Designing a minibinder against a LysR family transcriptional regulator

The target, a LysR family regulator from Pseudomonadota: MNWEDLRFLLAIRSSGTISGAARELAVDQATVSRRLQALEAALGVRLVDRLPKEARFTKVGADIVERVLEMQSKAFEIERVLKSSRNDKQREIAVSAPPVLARHLLAPHLQDLSKRLGAPKITILSEPHLASLARMEADLALRLTRGTDDGEIVKKVGRMNFAMYAHTSYPKIDHPAEWEFIGYTRRQPDFEHKRWLYKTIANRRVVCEVTDLSNQYEAACSGIGVAGLPRFIGDGDSRLLRLTTEQTMLELGIWLALHPDRRKDVLVRHTMNAIVEVLHLKSLTD

The starting binder, 63 residues long: DKEEKKLFKKVMKKLKKLAKKKDKFSKEEREEIADGFFWFGFETFENLKHFNKLSKLTLEFIE

In silico complex, binder last:
């Protein structure tokens, strides 16, 4: 049995189709089919029924996939052990965070974090799509939601409150009915900040649409209109005035997540402590 | 709350006693002890000041 062929079985499970597995593995469909057939020949059993528009596991195939998932978990466990044992030679830590926290919380404190951690290679992943902790894409994640991945260790480590802000010289600042807002694009999901923002806007004008919260912050600093910003960002900028509104203030939890197999990595624990300290310094841990 | 604060003080006192005897433990034993206290605090303390103080002490204990 060639263990590399098990990757193809897992990709078929996760995608549900031969074509989806091919895309996931960056190979053509014929390669997926060939590697699956080789695996079935080596095991002496059929694992997958190929139906129109789907790949369905046989009963035996489903049982074997469960074992293969355990093998994958052990393979990632080995990688985590190896990473922990390299602390002396090539220490590194990767943190996934939403862009607003990456820019306004983590990046500004990177020198302090580096000193506290003994100068490891620090990677900050600030992509909108979640990094997979199970696939070792990051060692830790900061999130603005608790998340849904089974088996992750999570802790609420802070709270982020939002308010409305405009430049101190915004011409309509004293005329709330005439306020012009910096909004999101229509294509973006109706995540909690977007819903809160548009409820607050009500029937008032959206003067521009900006996809990233940090860029909405800079747009507000230009004087073009009103933005809904985290208070630790807006209150900290003398160009901005916090506005009074009738709406309930938005609060999001800040969550720290890690894979259980990273529990014993001392650099991971140091990083968790350091991040919580930075949150405390920004008054986000209450 | 009062219950967490009382537990925090008890746990911190216990770890500080172990730290006074730090040279009686191997590095592996210190790591195991620190692991236990760190994760107890992580799961038990909602007050992040309590968690952060305990976690810092566990990291110092390994050193």
């Amino acid at each position: 049995m060639n263990w590399e062929d098990l990757r193809f079985l897992l990709a078929i499970r996760s995608s549900g189709t031969i074509s989806g597995a091919a895309r996931e593995l960056a190979v053509d469909q014929a390669t997926v089919s060939r590697r699956l057939q080789a695996l079935e020949a080596a095991l002496g059993v059929r694992l997958v029924d190929r139906l129109p528009k789907e790949a369905r596991f046989t009963k035996v195939g489903a049982d074997i996939v469960e074992r293969v998932l355990e093998m994958q978990s052990k393979a990632f466990e080995i990688e985590r052990v190896l990473k922990s044992s390299r602390n002396d030679k090539q220490r590194e830590i990767a943190v996934s965070a939403p862009p607003v926290l990456a820019r306004h919380l983590l990046a500004p404190h990177l020198q302090d974090l580096s000193k506290r951690l003994g100068a490891p290679k620090i990677t900050i992943l600030s992509e909108p799509h979640l990094a997979s902790l199970a696939r070792m894409e990051a060692d830790l994640a900061l999130r603005l939601t608790r998340g849904t991945d089974d088996g992750e260790i999570v802790k609420k480590v802070g709270r982020m409150n939002f308010a409305m802000y405009a430049h101190t010289s915004y011409p309509k600042i004293d005329h709330p009915a005439e306020w012009e807002f910096i909004g999101y694009t229509r294509r973006q999901p109706d995540f909690e900040h977007k819903r809160w923002l548009y409820k607050t806007i009500a029937n008032r004008r959206v003067v521009c649409e900006v996809t990233d919260l940090s860029n909405q912050y800079e747009a507000a600093c230009s004087g073009i209109g009103v933005a809904g910003l985290p208070r630790f960002i807006g209150d900290g900028d003398s160009r901005l005035l916090r506005l009074t509104t009738e709406q309930t203030m938005l609060e999001l939890g800040i969550w720290l997540a890690l894979h259980p197999d990273r529990r014993k990595d001392v650099l991971v624990r140091h990083t968790m402590n350091a991040i919580v300290e930075v949150l405390h310094l920004k008054s986000l841990t209450d | 709350d009062k219950e967490e604060k009382k537990l925090f003080k008890k746990v911190m006192k216990k770890l500080k006693k172990l730290a006074k005897k730090k040279d009686k433990f191997s590095k592996e034993e210190r790591e195991e002890i620190a692991d236990g206290f760190f994760w107890f605090g992580f799961e038990t303390f909602e007050n992040l000041k309590h968690f952060n103080k305990l976690s810092k002490l566990t990291l110092e204990f390994i050193e």

The site combines target strands, carrying I153 to V157 and L258, with a helical stretch from R263 to H280. The binder meets it with helices 2 and 3 and the loop between them. Below, residues numbered above 100 are the target's and the rest are the binder's. All structures and outcomes here are computed, and none has been measured. Each mutant is compared with the reference, the best design so far.

1. What do G41→A, F42→Y and E63→D do together? F42 lies against I153, V154, K155 and M272, while G41 grazes K155 and E63 grazes H270. Result: Computed binding goes down sharply. Y42 keeps those contacts and adds a hydrogen bond to the K155 backbone, so the contacts leave the drop unexplained.

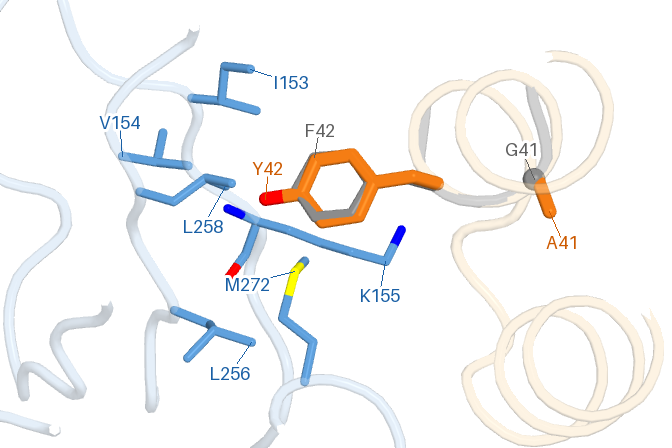
F42→Y and G41→A, with old side chains gray, new ones orange, and target residues including I153, K155 and M272 blue. The close-ups each come from a single predicted structure, whose polar contacts are dashed; a bond that most other predictions lack is treated as absent in the text.

2. How does F45→L fare? This loop residue hydrogen-bonds to K155 through its backbone. Result: The mutation is predicted to be very harmful. The backbone bond survives, and the cause is unclear.

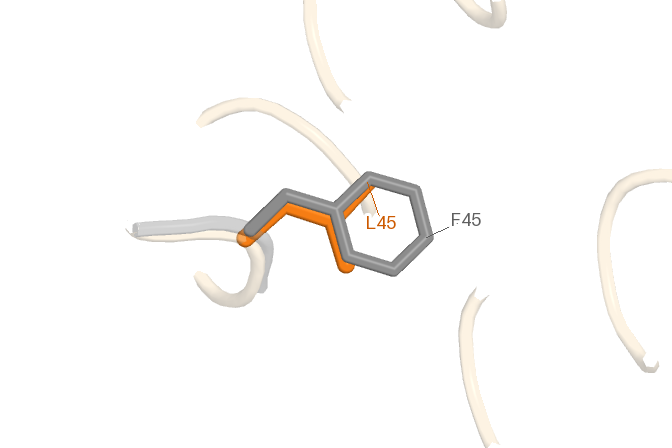
F45→L, with no target residue near enough to draw.

3. What about F38→I, K56→N and L59→Y? F38 rests on R269 and M272, K56 brushes N273, and L59 meets R269, H270 and N273. Result: Computed binding falls steeply. The binder cannot be placed reliably, and no single mutation can be blamed.

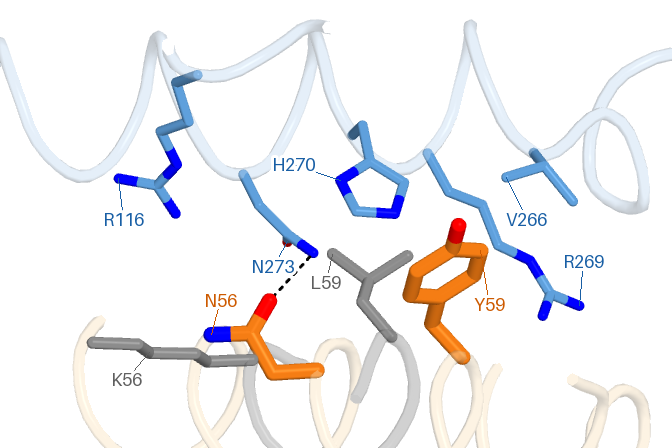
L59→Y and K56→N near target R269, H270 and N273.

4. What follows from F42→D and S55→A? F42 sits between the target strand and M272, and S55 hydrogen-bonds to N273. Result: The pair is predicted to be severely harmful. No dependable complex emerges, plausibly because a carboxylate suits the greasy surroundings of position 42 poorly.

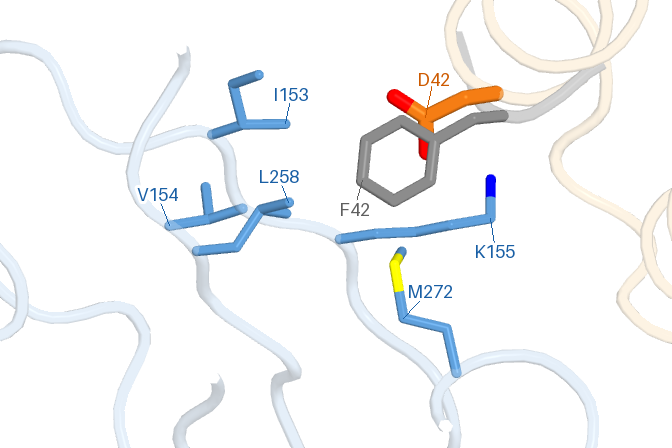
F42→D, laid onto the reference pose, among target I153, K155 and M272.

5. What happens with L48→P? L48, early in helix 3, touches V157 and T285. Result: Computed binding goes down. Proline also reaches K156, G158 and R159, but hydrogen bonds from W39 to the R263 backbone and from the N52 backbone to N273 disappear, which may outweigh the gains.

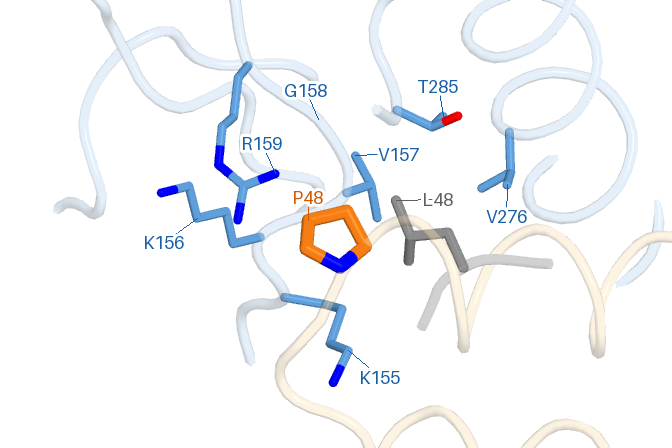
L48→P beside target K156 to R159 and T285.

6. And L48→P with N52→Y? L48 touches V157 and T285, while N52 contacts V276 and hydrogen-bonds to N273 and E277. Result: Computed binding goes up, and this mutant becomes the reference. Y52 spreads across V276, E277, H280 and T285, and binder E31 gains polar bonds to R269 and H270. Since proline alone scores worse, tyrosine makes the difference here, probably by covering more of the target helix.

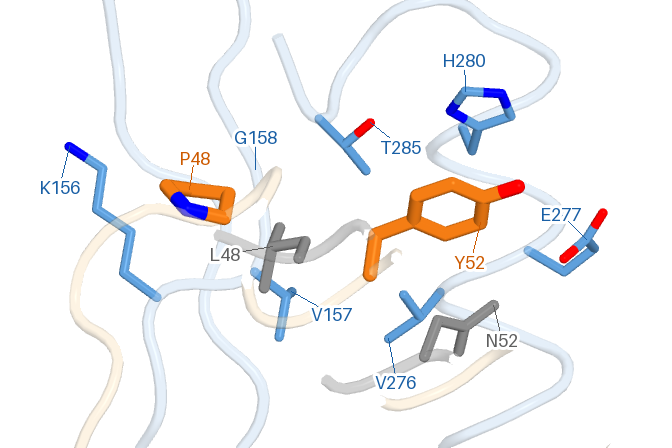
L48→P and N52→Y with target V157, V276, E277, H280 and T285.

7. What comes of W39→Y and K56→R? W39 contacts L258, R263 and M272 and hydrogen-bonds to the R263 backbone, whereas K56 only skims E277. Result: Together they are predicted to be harmful. R56 forms a salt bridge with E277, but Y39 lacks the bond to R263, perhaps the greater loss.

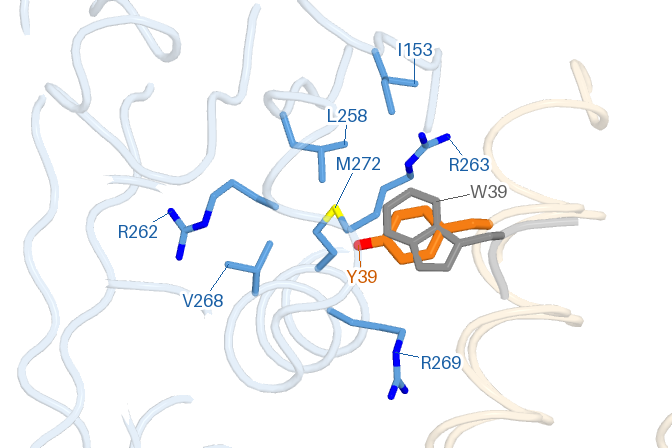
W39→Y among target L258, R263, R269 and M272.

8. How do F38→N, W39→Q and F42→W fare? These three helix 2 aromatics surround M272, also reaching R269, R263 and the I153 strand respectively. Result: Computed binding goes far down. The binder shifts, N38 retains only R269, and Q39 hardly reaches R263. Losing two rings from the hydrophobic cluster is a likely cause.

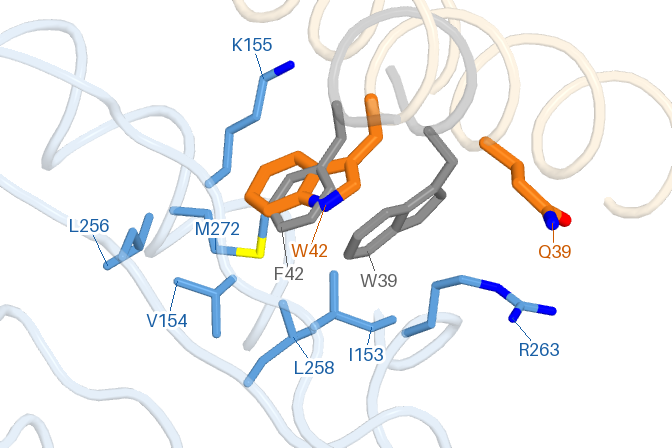
F42→W and W39→Q near target I153, L258, R263 and M272.

9. What does L59→A do? In the reference, L59 of helix 3 touches only N273. Result: It is predicted to be helpful and is carried forward. Alanine keeps the contact, suggesting that leucine's bulk is unnecessary, though the contacts do not explain the gain.

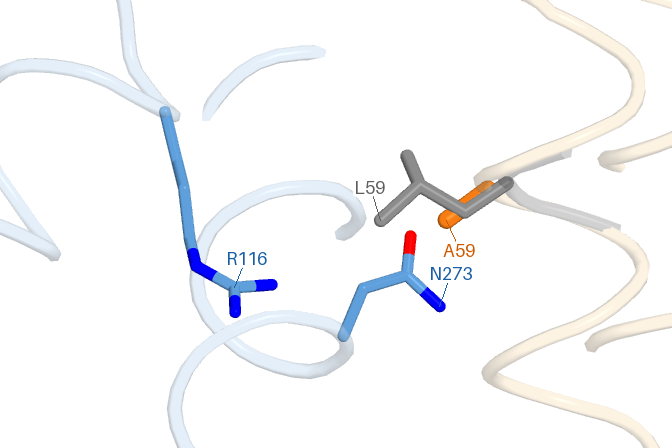
L59→A with target R116 and N273.

10. What happens with Y52→L? Y52 lies across V276, E277, H280 and T285, here hydrogen-bonding to H280. Result: Computed binding drops heavily. The model finds no trustworthy placement, presumably because leucine offers neither the broad ring nor the hydroxyl.

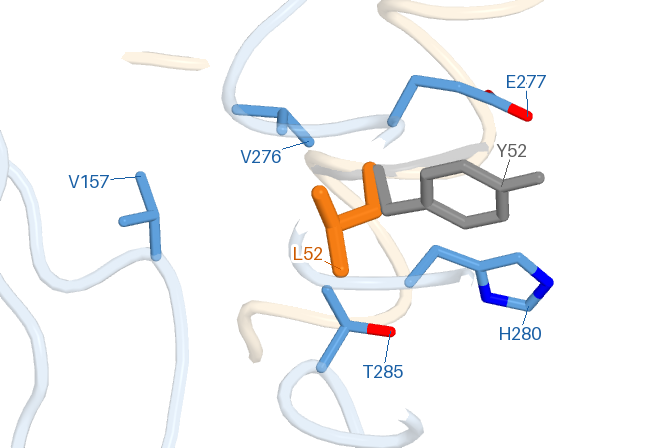
Y52→L, laid onto the reference pose, beside target V276, E277 and H280.

11. What about F38→D, F45→E and K49→Y? F38 covers R269, M272 and N273, while the backbones of F45 and K49 bond to K155 and T285 respectively. Result: The set is predicted to be highly harmful. Both backbone bonds persist, Y49 reaches H280, and D38 forms a salt bridge with R269. Losing the ring against M272 may contribute.

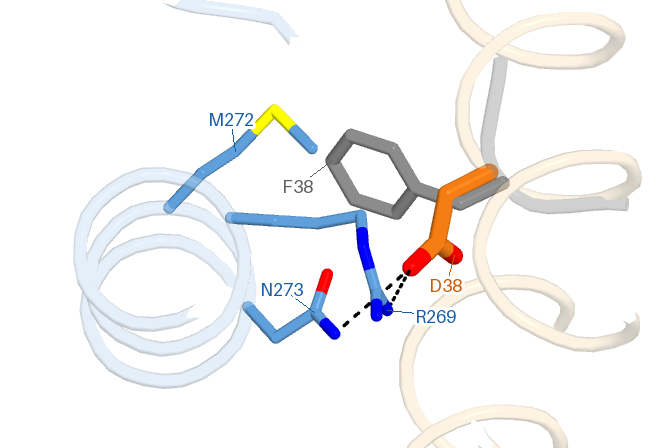
F38→D facing target R269, M272 and N273.

12. What follows from E31→I and Y52→K? E31, in helix 2, touches V266, pairs with R269 and hydrogen-bonds to H270, while Y52 covers the V276 patch. Result: Computed binding goes down sharply. The binder moves, I31 loses those partners, and K52 meets T285 and D286 instead. Two anchors seem to be lost at once.

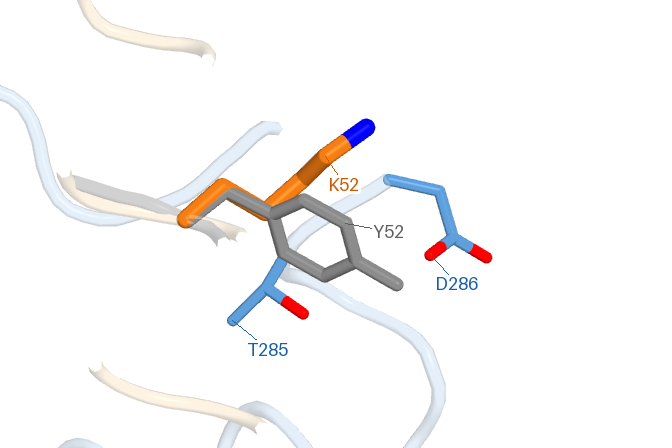
Y52→K near target T285 and D286, with the old binder laid onto the new pose.

13. How do F45→Y, F51→Y and K56→R fare? The F45 backbone bonds to K155, F51 contacts K155, V157 and V276, and K56 now forms a salt bridge with E277. Result: They are predicted to be very harmful. Y51 loses K155 and R56 loses the salt bridge, either of which could matter, although arginine does make that bridge in mutant 7.

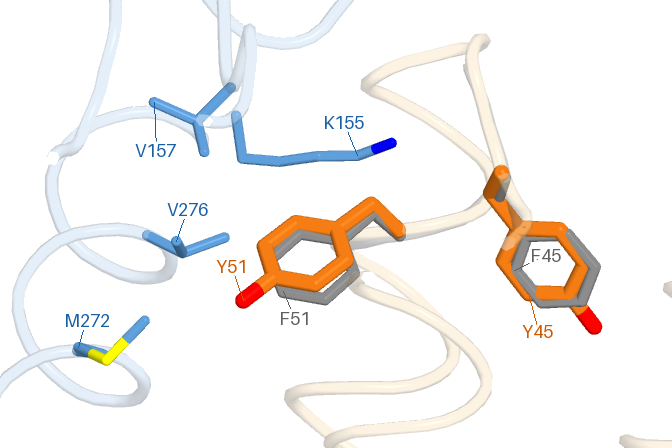
F51→Y and F45→Y with target K155, V157, M272 and V276.

14. What do R30→K, D35→G and E43→D do? Along helix 2, R30 has no lasting target contact, D35 forms a salt bridge with R269, and E43 forms one with R263. Result: Computed binding goes up, and all three enter the reference. D43 keeps its bridge, G35 scarcely meets R269, and binder I62 gains contact with H270. These changes give no clear reason for the improvement.

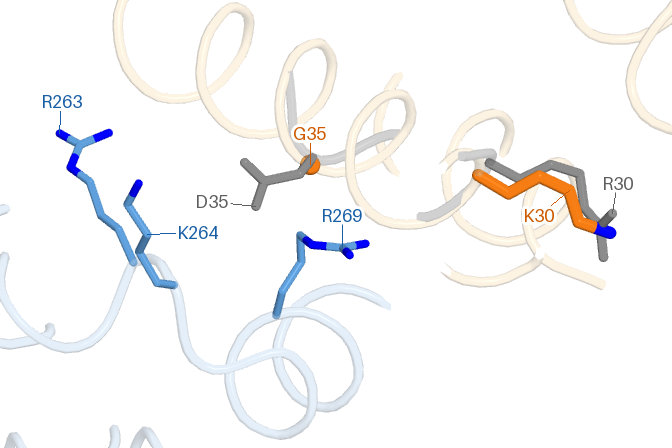
D35→G and R30→K with target R263, K264 and R269.

15. What comes of D43→Q, F45→M and E46→A? D43 pairs with R263, the F45 backbone bonds to K155, and E46 brushes K155. Result: The set is predicted to be harmless, with computed binding about level, and the reference stays. M45 keeps the backbone bond while Q43 loses the salt bridge, suggesting that the bridge is dispensable in this combination.

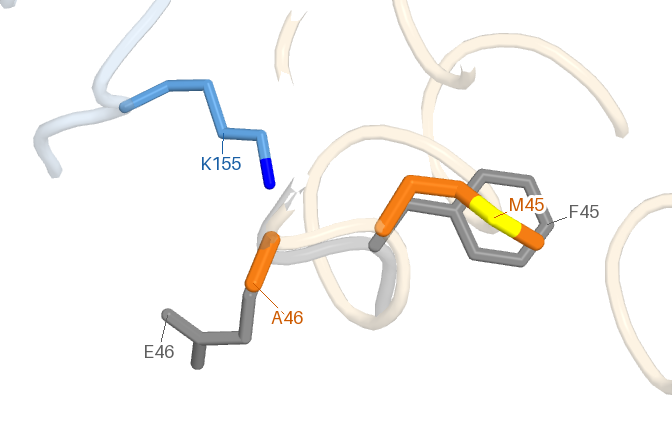
F45→M and E46→A beside target K155.

The best design is mutant 14, which carries R30→K, D35→G, E43→D, L48→P, N52→Y and L59→A. Its computed binding is far above that of the starting binder, and its interface is modelled with confidence.

Its sequence: DKEEKKLFKKVMKKLKKLAKKKDKFSKEEKEEIAGGFFWFGFDTFENPKHFYKLSKLTAEFIE

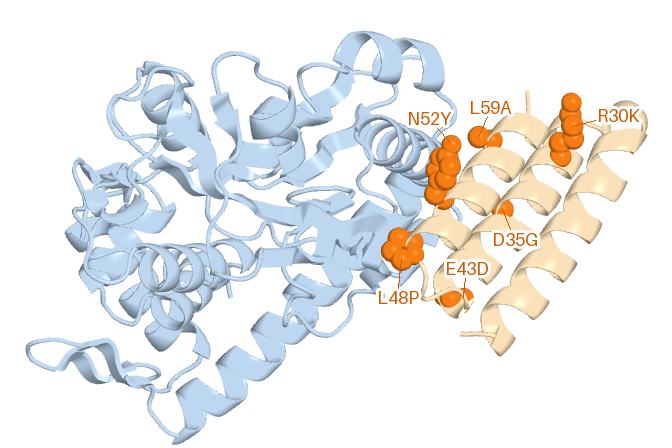
The whole final complex, with the target pale blue, the binder pale orange, and side chains that differ from the start as orange spheres.

What does this target want from a binder? The predictions favor an aromatic cluster of F38, W39 and F42 around target M272, with W39 also bonding to the R263 backbone. On helix 3 they favor tyrosine at 52, alongside P48, to cover V276, E277 and H280, and a small residue at 59. F51 rests against K155 and V157, and backbone bonds from positions 42 and 45 hold K155. The favored design adds polar links from E31 to R269 and H270, from S55 and T58 to N273, and from K56 to E277.

The predictions argue against leucine at 45 or 52, and against P48 without Y52. They also disfavor polar replacements in the aromatic cluster, though that evidence comes only from combined mutations. Even conservative swaps deserve caution, and an extra hydrogen bond or salt bridge does not guarantee better computed binding.